Substitutions in a nanobody modelled against a bacterial MIP18 family-like protein

The target was a bacterial MIP18 family-like domain-containing protein.

Target sequence: MDQNDPKADIIEALKQVYDPEIPVNIHDLGLIYDIDVDDGGKARILMTLTAPACPVAGILPGQVEQAAKAVEGISDAEVELVWDPPWSQERMSEEARLQLGLM

Starting nanobody, the initial reference (numbered sequentially): QVQLQESGGGLEQPGGSLRLSCATSGVIDSLNLVGWYRQAPGKQRELVATFLGIGIPFYADFVEGRFTISRDNAKNTVYLQMNGLRPEDTAVYYCHARDFRREDGPAEDYWGQGTQVTVSS

Folding the sequences together gives this model.
């Protein structure tokens, strides 16, 4: 695979970032709403949390930023925490649901 | 070992309410999932509602907003408030817990003995 795909590489990196309370990575939880990478390798990531008063609100966006910055070809990363649309359980992947025994 | 004991089942009319309780012998915060399954006669056991981690509820689609899971960590107790009961909610309701933190083995499931909920037709 010779074509560089920085968005896909960021997604793979985010699969290694876990919610501290739920044993599922944040991509499979459906916390990542959008990833955009410009021509200069700057990433912009929109994410949410499972509840507005989540105690990890000050921590998890920084972990996402660090994971994205570690991807080859990414020069900078900016993470924006958004609340619209609110997170809902329908955003969990089938893989996450199977992992947790919810199916 | 985690021990789970359900209570609060009974007979209700359609549209009625019940509150199930599950007393646990372990600290709820140490469990990755804790919640409720049900099994109707001749059917497989199915998820009703569970907490994911320490506070995020997950509900099966058939709940349709009628049931609410809650917990009291000081009492090591999980509750299921059941409103808008229907005859198809008739089942044995089981408290369930799962621990994913075992590094050297598979996840462990713990089940209560069950409490009967019957909704007249």

All structures and binding effects described here were predicted by computation, and none was measured.

The first mutant carried Tyr59Arg in the binder's CDR2, where the tyrosine backbone formed a hydrogen bond with target Gln89. The modelled interface was essentially unchanged, and the reference was kept. Arg59 made the same bond, probably because a main-chain interaction depends little on the side chain.

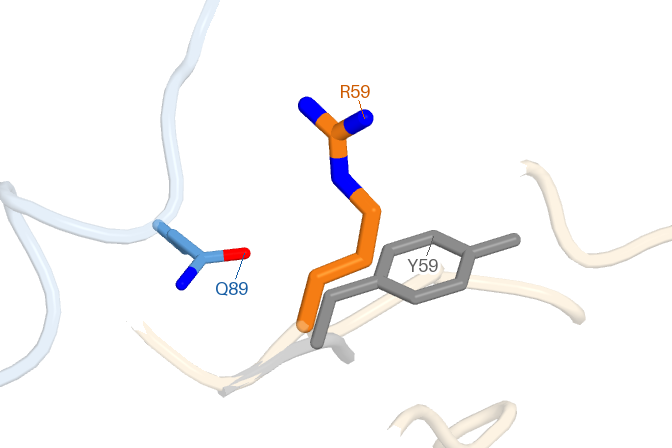
Tyr59Arg beside target Gln89, with the old side chain in gray, the new one in orange and target residues in blue. These views use one predicted model apiece and draw its polar contacts as dashes; a bond that most other predictions lack is treated as absent in the text.

Phe58Ala removed the neighboring aromatic ring, which lay against target Gln89, Met92 and Leu102. This mutant was inferior by the score and was dropped. It could not be placed confidently on the target, plausibly because a methyl group cannot cover the largely nonpolar surface beneath the ring.

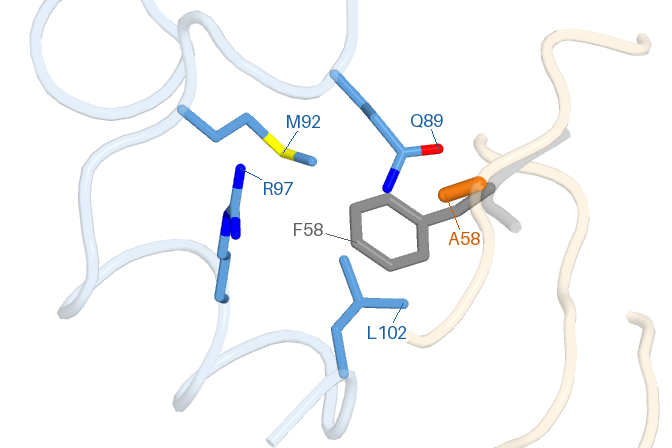
Phe58Ala with target Gln89, Met92, Arg97 and Leu102.

Ile54Arg and Phe58Thr were combined in CDR2, replacing an isoleucine that rested on target Glu21 and the same phenylalanine. The pair was expected to reduce affinity and was not retained. No reliable pose emerged. Loss of the ring may have been sufficient, leaving the arginine's effect unknown.

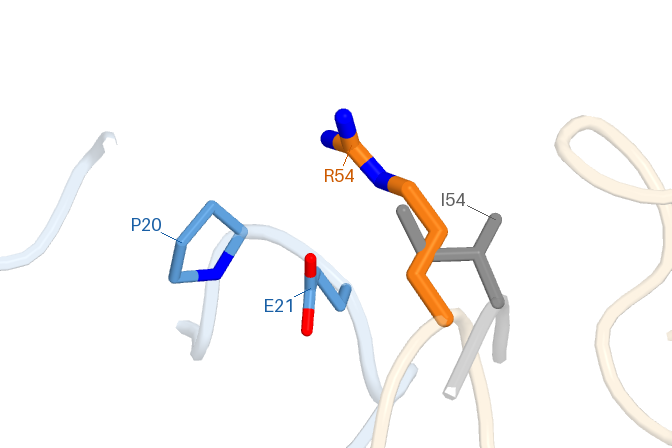
Ile54Arg near target Pro20 and Glu21.

Leu52Tyr altered a CDR2 leucine nestled among target Ile22, Met92, Leu100 and Leu102. The modelled interface deteriorated, so the leucine stayed. The mutant's placement was uncertain, and a rigid, hydroxyl-bearing ring probably fitted poorly among these hydrophobic side chains.

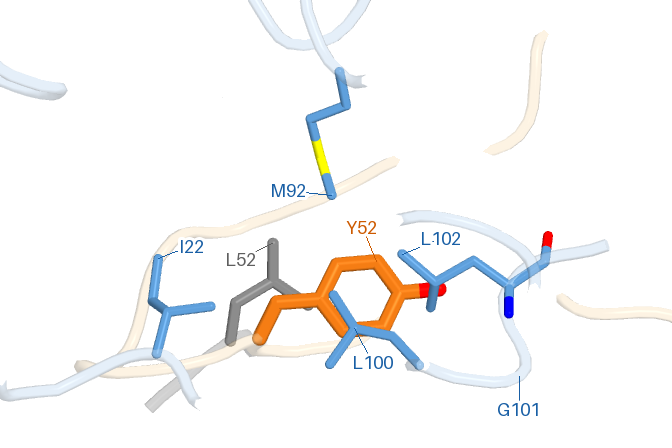
Leu52Tyr superimposed on the reference pose, with target Ile22, Met92, Leu100 and Leu102.

Leu52Val shortened that leucine, while Arg98His replaced a CDR3 arginine hydrogen-bonded to the backbone of target Leu100. Together they were predicted to destabilize the complex and were discarded. The binding mode was unresolved. Both new side chains may have lacked the necessary reach, but their effects could not be separated.

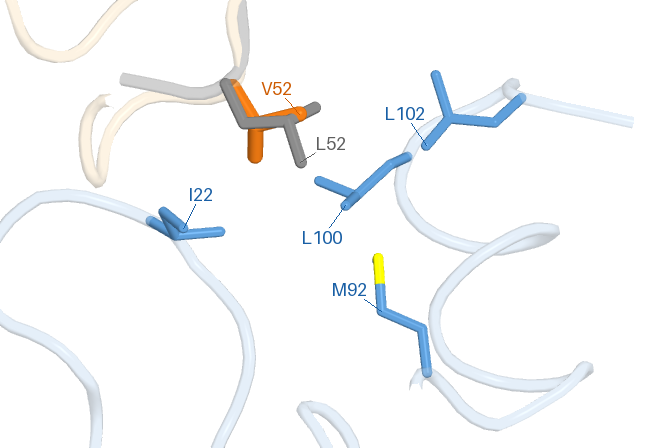
Leu52Val overlaid on the reference pose, with target Ile22, Met92, Leu100 and Leu102.

Ile56Val trimmed a CDR2 residue touching target Thr50 and Trp87, and Gly105Thr changed a CDR3 residue with no persistent target contact. This mutant was far superior by the score and became the reference. Val56 kept Trp87 and met Ile22 in place of Thr50, while binder Thr105 still had no steady partner. The smaller valine may have seated better, or threonine may have restricted the flexible CDR3 loop, but neither substitution was tested alone.

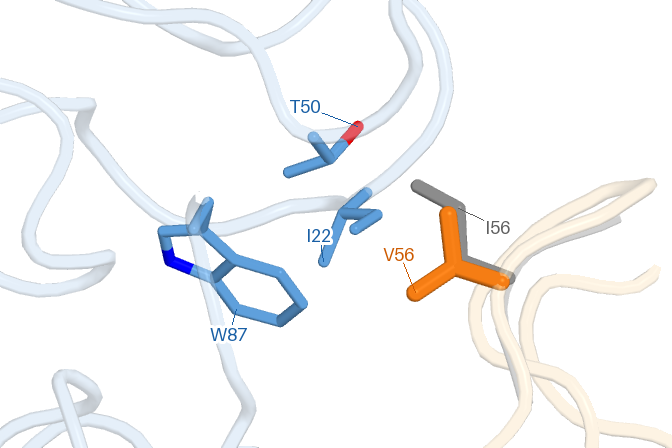
Ile56Val with target Ile22, Thr50 and Trp87.

On this background, Leu33Pro was paired with Phe58Ala. The CDR1 leucine only grazed target Leu100 and Leu102, whereas the phenylalanine covered Gln89, Met92 and Leu102. The modelled interface deteriorated sharply, and the pair was rejected. No dependable pose was found. Proline may have distorted CDR1, although the alanine had already been unfavorable by itself.

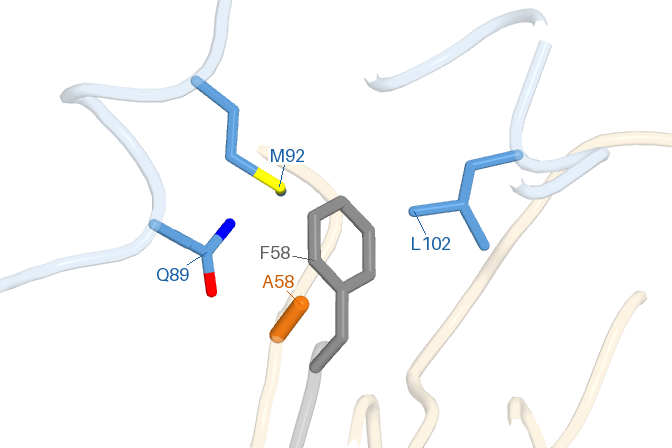
Phe58Ala beside target Gln89, Met92 and Leu102.

The next mutant joined Leu52Met to Phe100Trp. The leucine contacted target Ile22, Met92 and Leu102, and the CDR3 phenylalanine lay on target Pro23 and Leu100. A large reduction in affinity was expected, and neither substitution was kept. The complex could not be modelled with confidence. Since both replacements were hydrophobic, shape probably mattered at one or both sites.

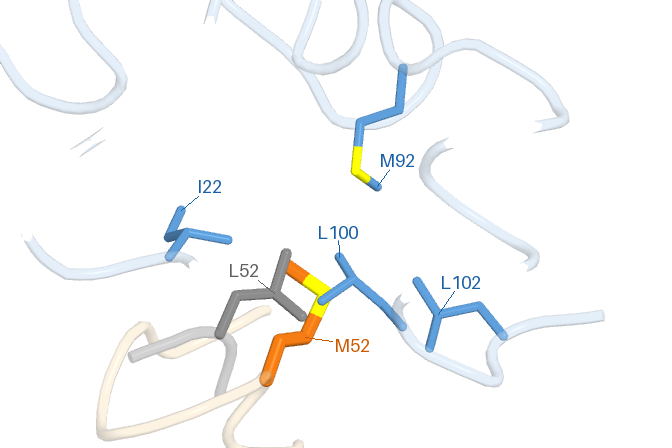
Leu52Met among target Ile22, Met92, Leu100 and Leu102.

Thr50Lys and Leu52Lys introduced positive charges into CDR2, where binder Thr50 brushed target Leu102 and binder Leu52 met Ile22, Met92 and Leu102. The mutant was predicted to destabilize the complex severely and was set aside. It had no well-defined pose, consistent with the cost of burying charged groups against a nonpolar surface.

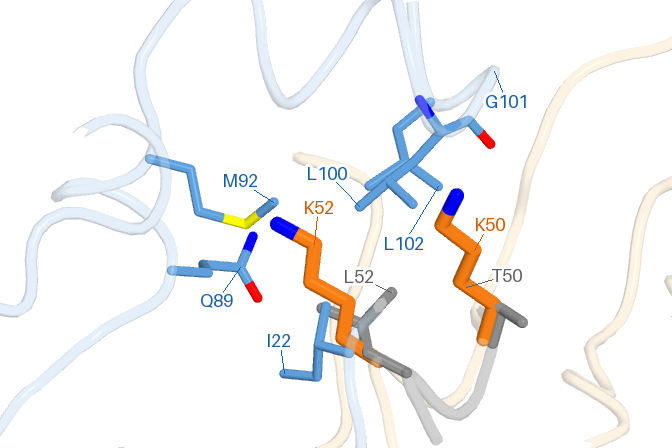
Thr50Lys and Leu52Lys superimposed on the reference pose, with target Ile22, Gln89, Met92 and Leu102.

Tyr59Arg was examined again on the current reference, whose tyrosine backbone still bonded to target Gln89. The two designs were comparable by the score, and tyrosine remained. Arginine again preserved the bond, supporting a role for the main chain at this position.

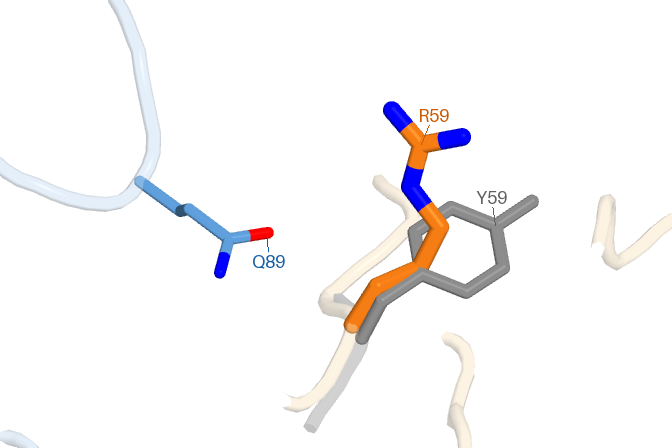
Tyr59Arg next to target Gln89.

Ile54Ala and Phe58Val reduced two CDR2 side chains, the first in marginal contact with target Glu21 and the second lying on Gln89, Met92 and Leu102. The mutant was far inferior by the score and was abandoned. Ala54 skimmed target Glu21 and Pro55, while Val58 touched Trp87, Gln89 and Leu102. The binder shifted, separating its Leu52 from target Met92 and its Val56 from target Ile22. Removing the ring may thus have disturbed neighboring contacts, though the alanine could have contributed.

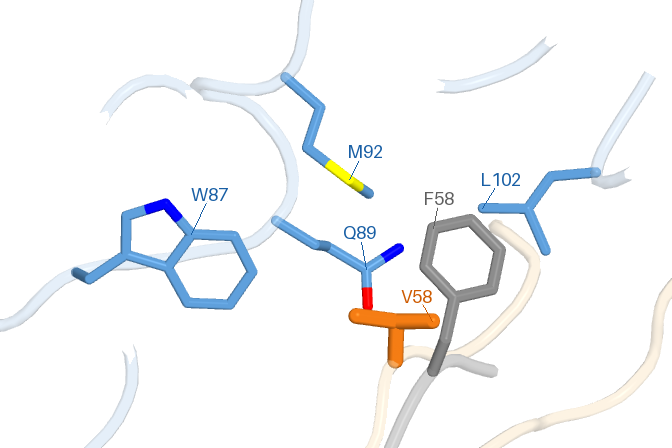
Phe58Val with target Trp87, Gln89, Met92 and Leu102.

Phe58Arg exchanged the ring over target Gln89, Met92 and Leu102 for a long, charged side chain. It was expected to reduce affinity greatly, and the reference stood. No trustworthy pose was obtained, suggesting that bulk alone could not replace a flat, nonpolar face.

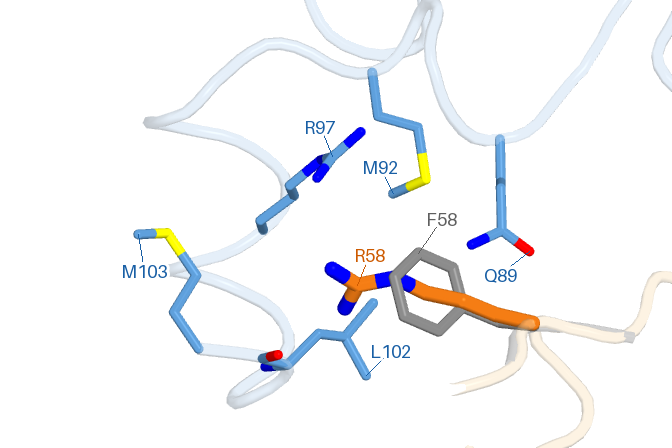
Phe58Arg overlaid on the reference pose, with target Gln89, Met92, Arg97 and Leu102.

Gly55Lys was combined with Phe100Lys. The CDR2 glycine lightly touched target Glu21, and the CDR3 phenylalanine rested on target Pro23 and Leu100. The modelled interface deteriorated, so both were left out. Lys55 formed a hydrogen bond with the backbone of target Ala53, but Lys100 made no lasting contact. Lost hydrophobic packing may have outweighed the new bond, although neither lysine was assessed separately.

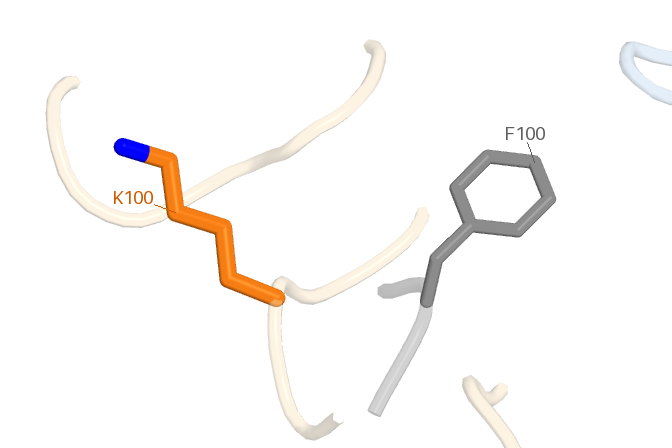
Phe100Lys with the reference binder superimposed on the mutant pose and no target residue near enough to be drawn.

Gly55Glu placed an acidic side chain at the same glycine, on the fringe of target Glu21. This substitution was predicted to stabilize the complex, and the mutant became the reference. Glu55 likewise only grazed Glu21, so the contacts did not explain the gain.

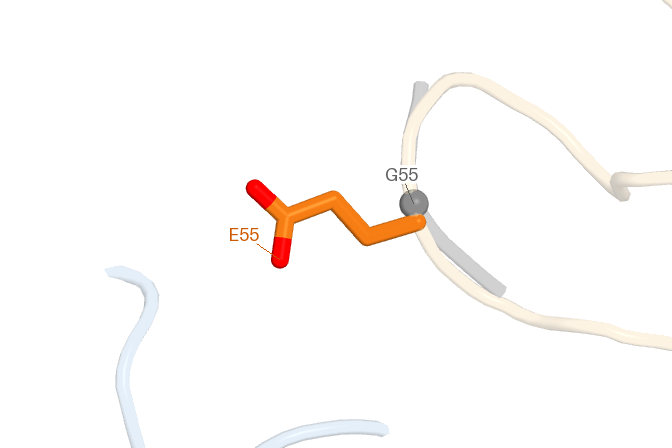
Gly55Glu, with no target residue close enough to be shown.

Phe58Val was then introduced alone, replacing the ring that spanned target Gln89, Met92 and Leu102. By the score it was markedly inferior, and phenylalanine was retained. Val58 reached only Gln89, and a regained hydrogen bond from binder Arg98 to the target Leu100 backbone did not compensate. A small hydrophobic side chain apparently could not bridge to Met92 and Leu102 as the ring had.

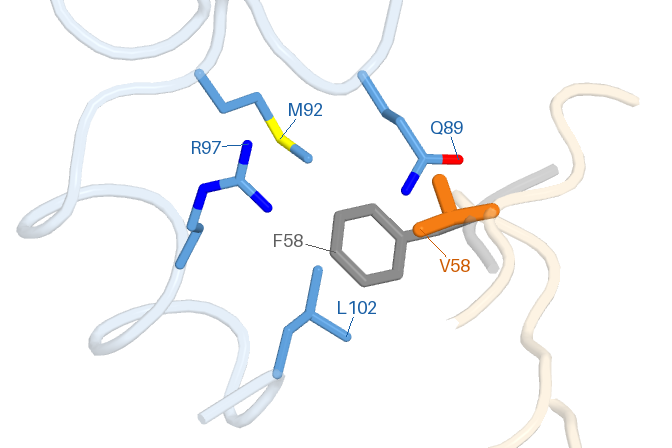
Phe58Val with target Gln89, Met92, Arg97 and Leu102.

Leu52Tyr was revisited in the current reference, where the leucine contacted target Ile22, Met92, Leu100 and Leu102. Strong destabilization was predicted, and the substitution was not adopted. The pose was again uncertain. Every mutant altered here had fared poorly, suggesting a close fit to leucine, although only tyrosine had been tested singly.

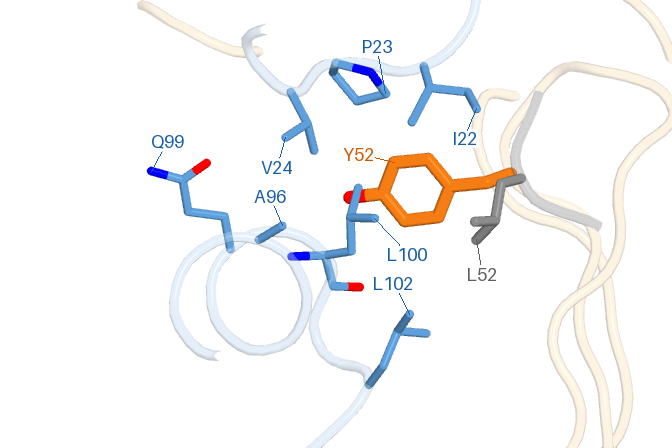
Leu52Tyr laid onto the reference pose, with nearby target residues including Ile22, Leu100 and Leu102.

Leu31Phe and Val56Tyr added aromatic rings at a CDR1 position without a steady target contact and at the CDR2 valine touching target Ile22 and Trp87. The modelled interface deteriorated greatly, and the reference was unchanged. The binder could not be positioned reliably. Tyrosine may have crowded a site that had accommodated isoleucine and valine, but an effect of the phenylalanine was not excluded.

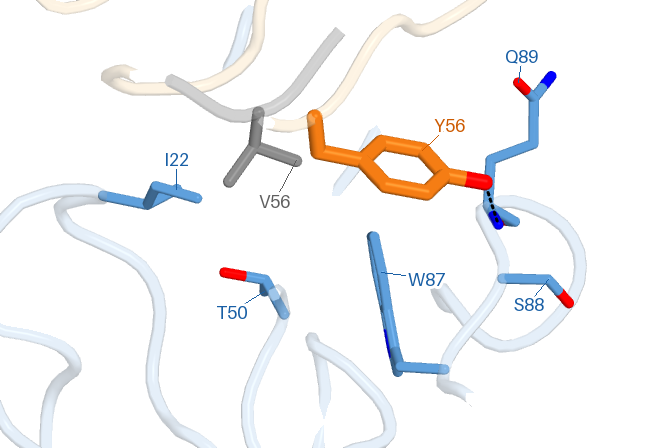
Val56Tyr with target Ile22, Thr50, Trp87 and Gln89.

Leu31Arg changed the same unengaged CDR1 leucine, together with Ile54Ala at the isoleucine that skirted target Glu21. The pair was expected to enhance affinity and was carried forward as the reference. Arg31 lay against Glu21, and the Ala54 backbone formed a hydrogen bond with that same target residue. A positive charge plausibly suited the glutamate, and alanine may have let the main chain approach, though their shares were unresolved. The result also pointed to Phe58Val as the main liability in the earlier mutant containing Ala54.

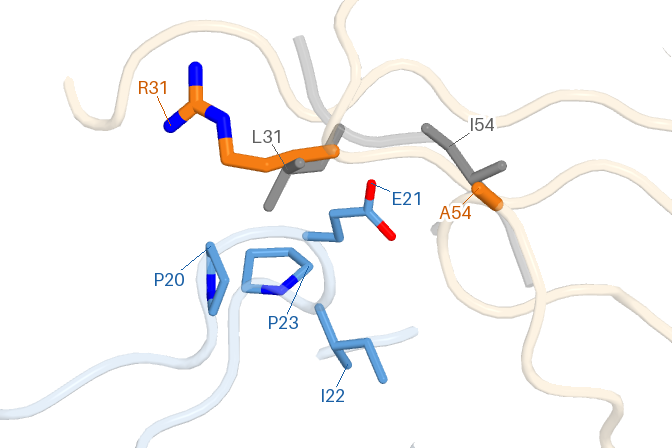
Leu31Arg and Ile54Ala beside target Pro20, Glu21, Ile22 and Pro23.

Gly53Leu added a side chain to a CDR2 glycine in slight contact with target Glu21 and Ile22. The mutant proved far inferior by the score and was discarded. It yielded no credible pose. Leucine may have lacked room beside the target loop, or CDR2 may have needed a backbone conformation accessible mainly to glycine.

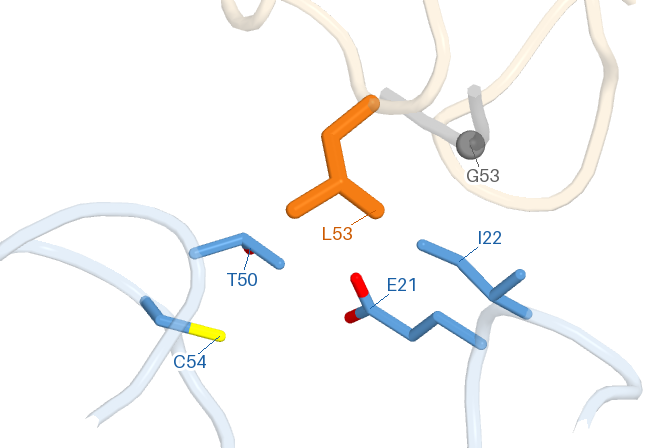
Gly53Leu with target Glu21, Ile22, Thr50 and Cys54.

The best design overall carried Leu31Arg, Ile54Ala, Gly55Glu, Ile56Val and Gly105Thr. It was far superior to the starting nanobody by the score, and its interface was predicted with confidence.

Final sequence: QVQLQESGGGLEQPGGSLRLSCATSGVIDSRNLVGWYRQAPGKQRELVATFLGAEVPFYADFVEGRFTISRDNAKNTVYLQMNGLRPEDTAVYYCHARDFRREDTPAEDYWGQGTQVTVSS

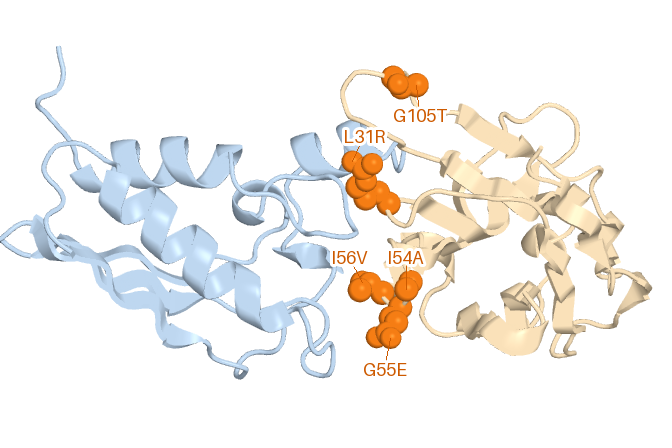
The whole final complex, with the target in pale blue, the binder in pale orange and side chains differing from the start as orange spheres.

The predictions favored a closely fitted hydrophobic center, with binder Leu52 against target Ile22 and Met92, and the aromatic ring of binder Phe58 across target Gln89, Met92 and Leu102. Around it lay the compact binder Val56 on target Ile22, Thr50 and Trp87, binder Phe100 on target Pro23 and Leu100, and framework Leu47 on target Leu102. Hydrogen bonds ran from binder Tyr37 and Arg98 to the backbones of target Gly101 and Leu100, respectively, and from the main chain of binder residue 59, either tyrosine or arginine, to target Gln89. Near target Glu21, the favored binder combined a basic Arg31 with a small Ala54 and kept Gly53. Binder Glu55 and Thr105 were retained without a clear contact role, the latter only as Val56's companion.

The predictions disfavored smaller or charged residues at binder position 58, tyrosine at 52 and leucine at 53. On the weaker evidence of paired substitutions, they also argued against other replacements of Leu52, lysine at 50, histidine at 98, tyrosine at 56, and tryptophan or lysine at 100. Overall, they favored preserving the nonpolar center and adjusting its edges.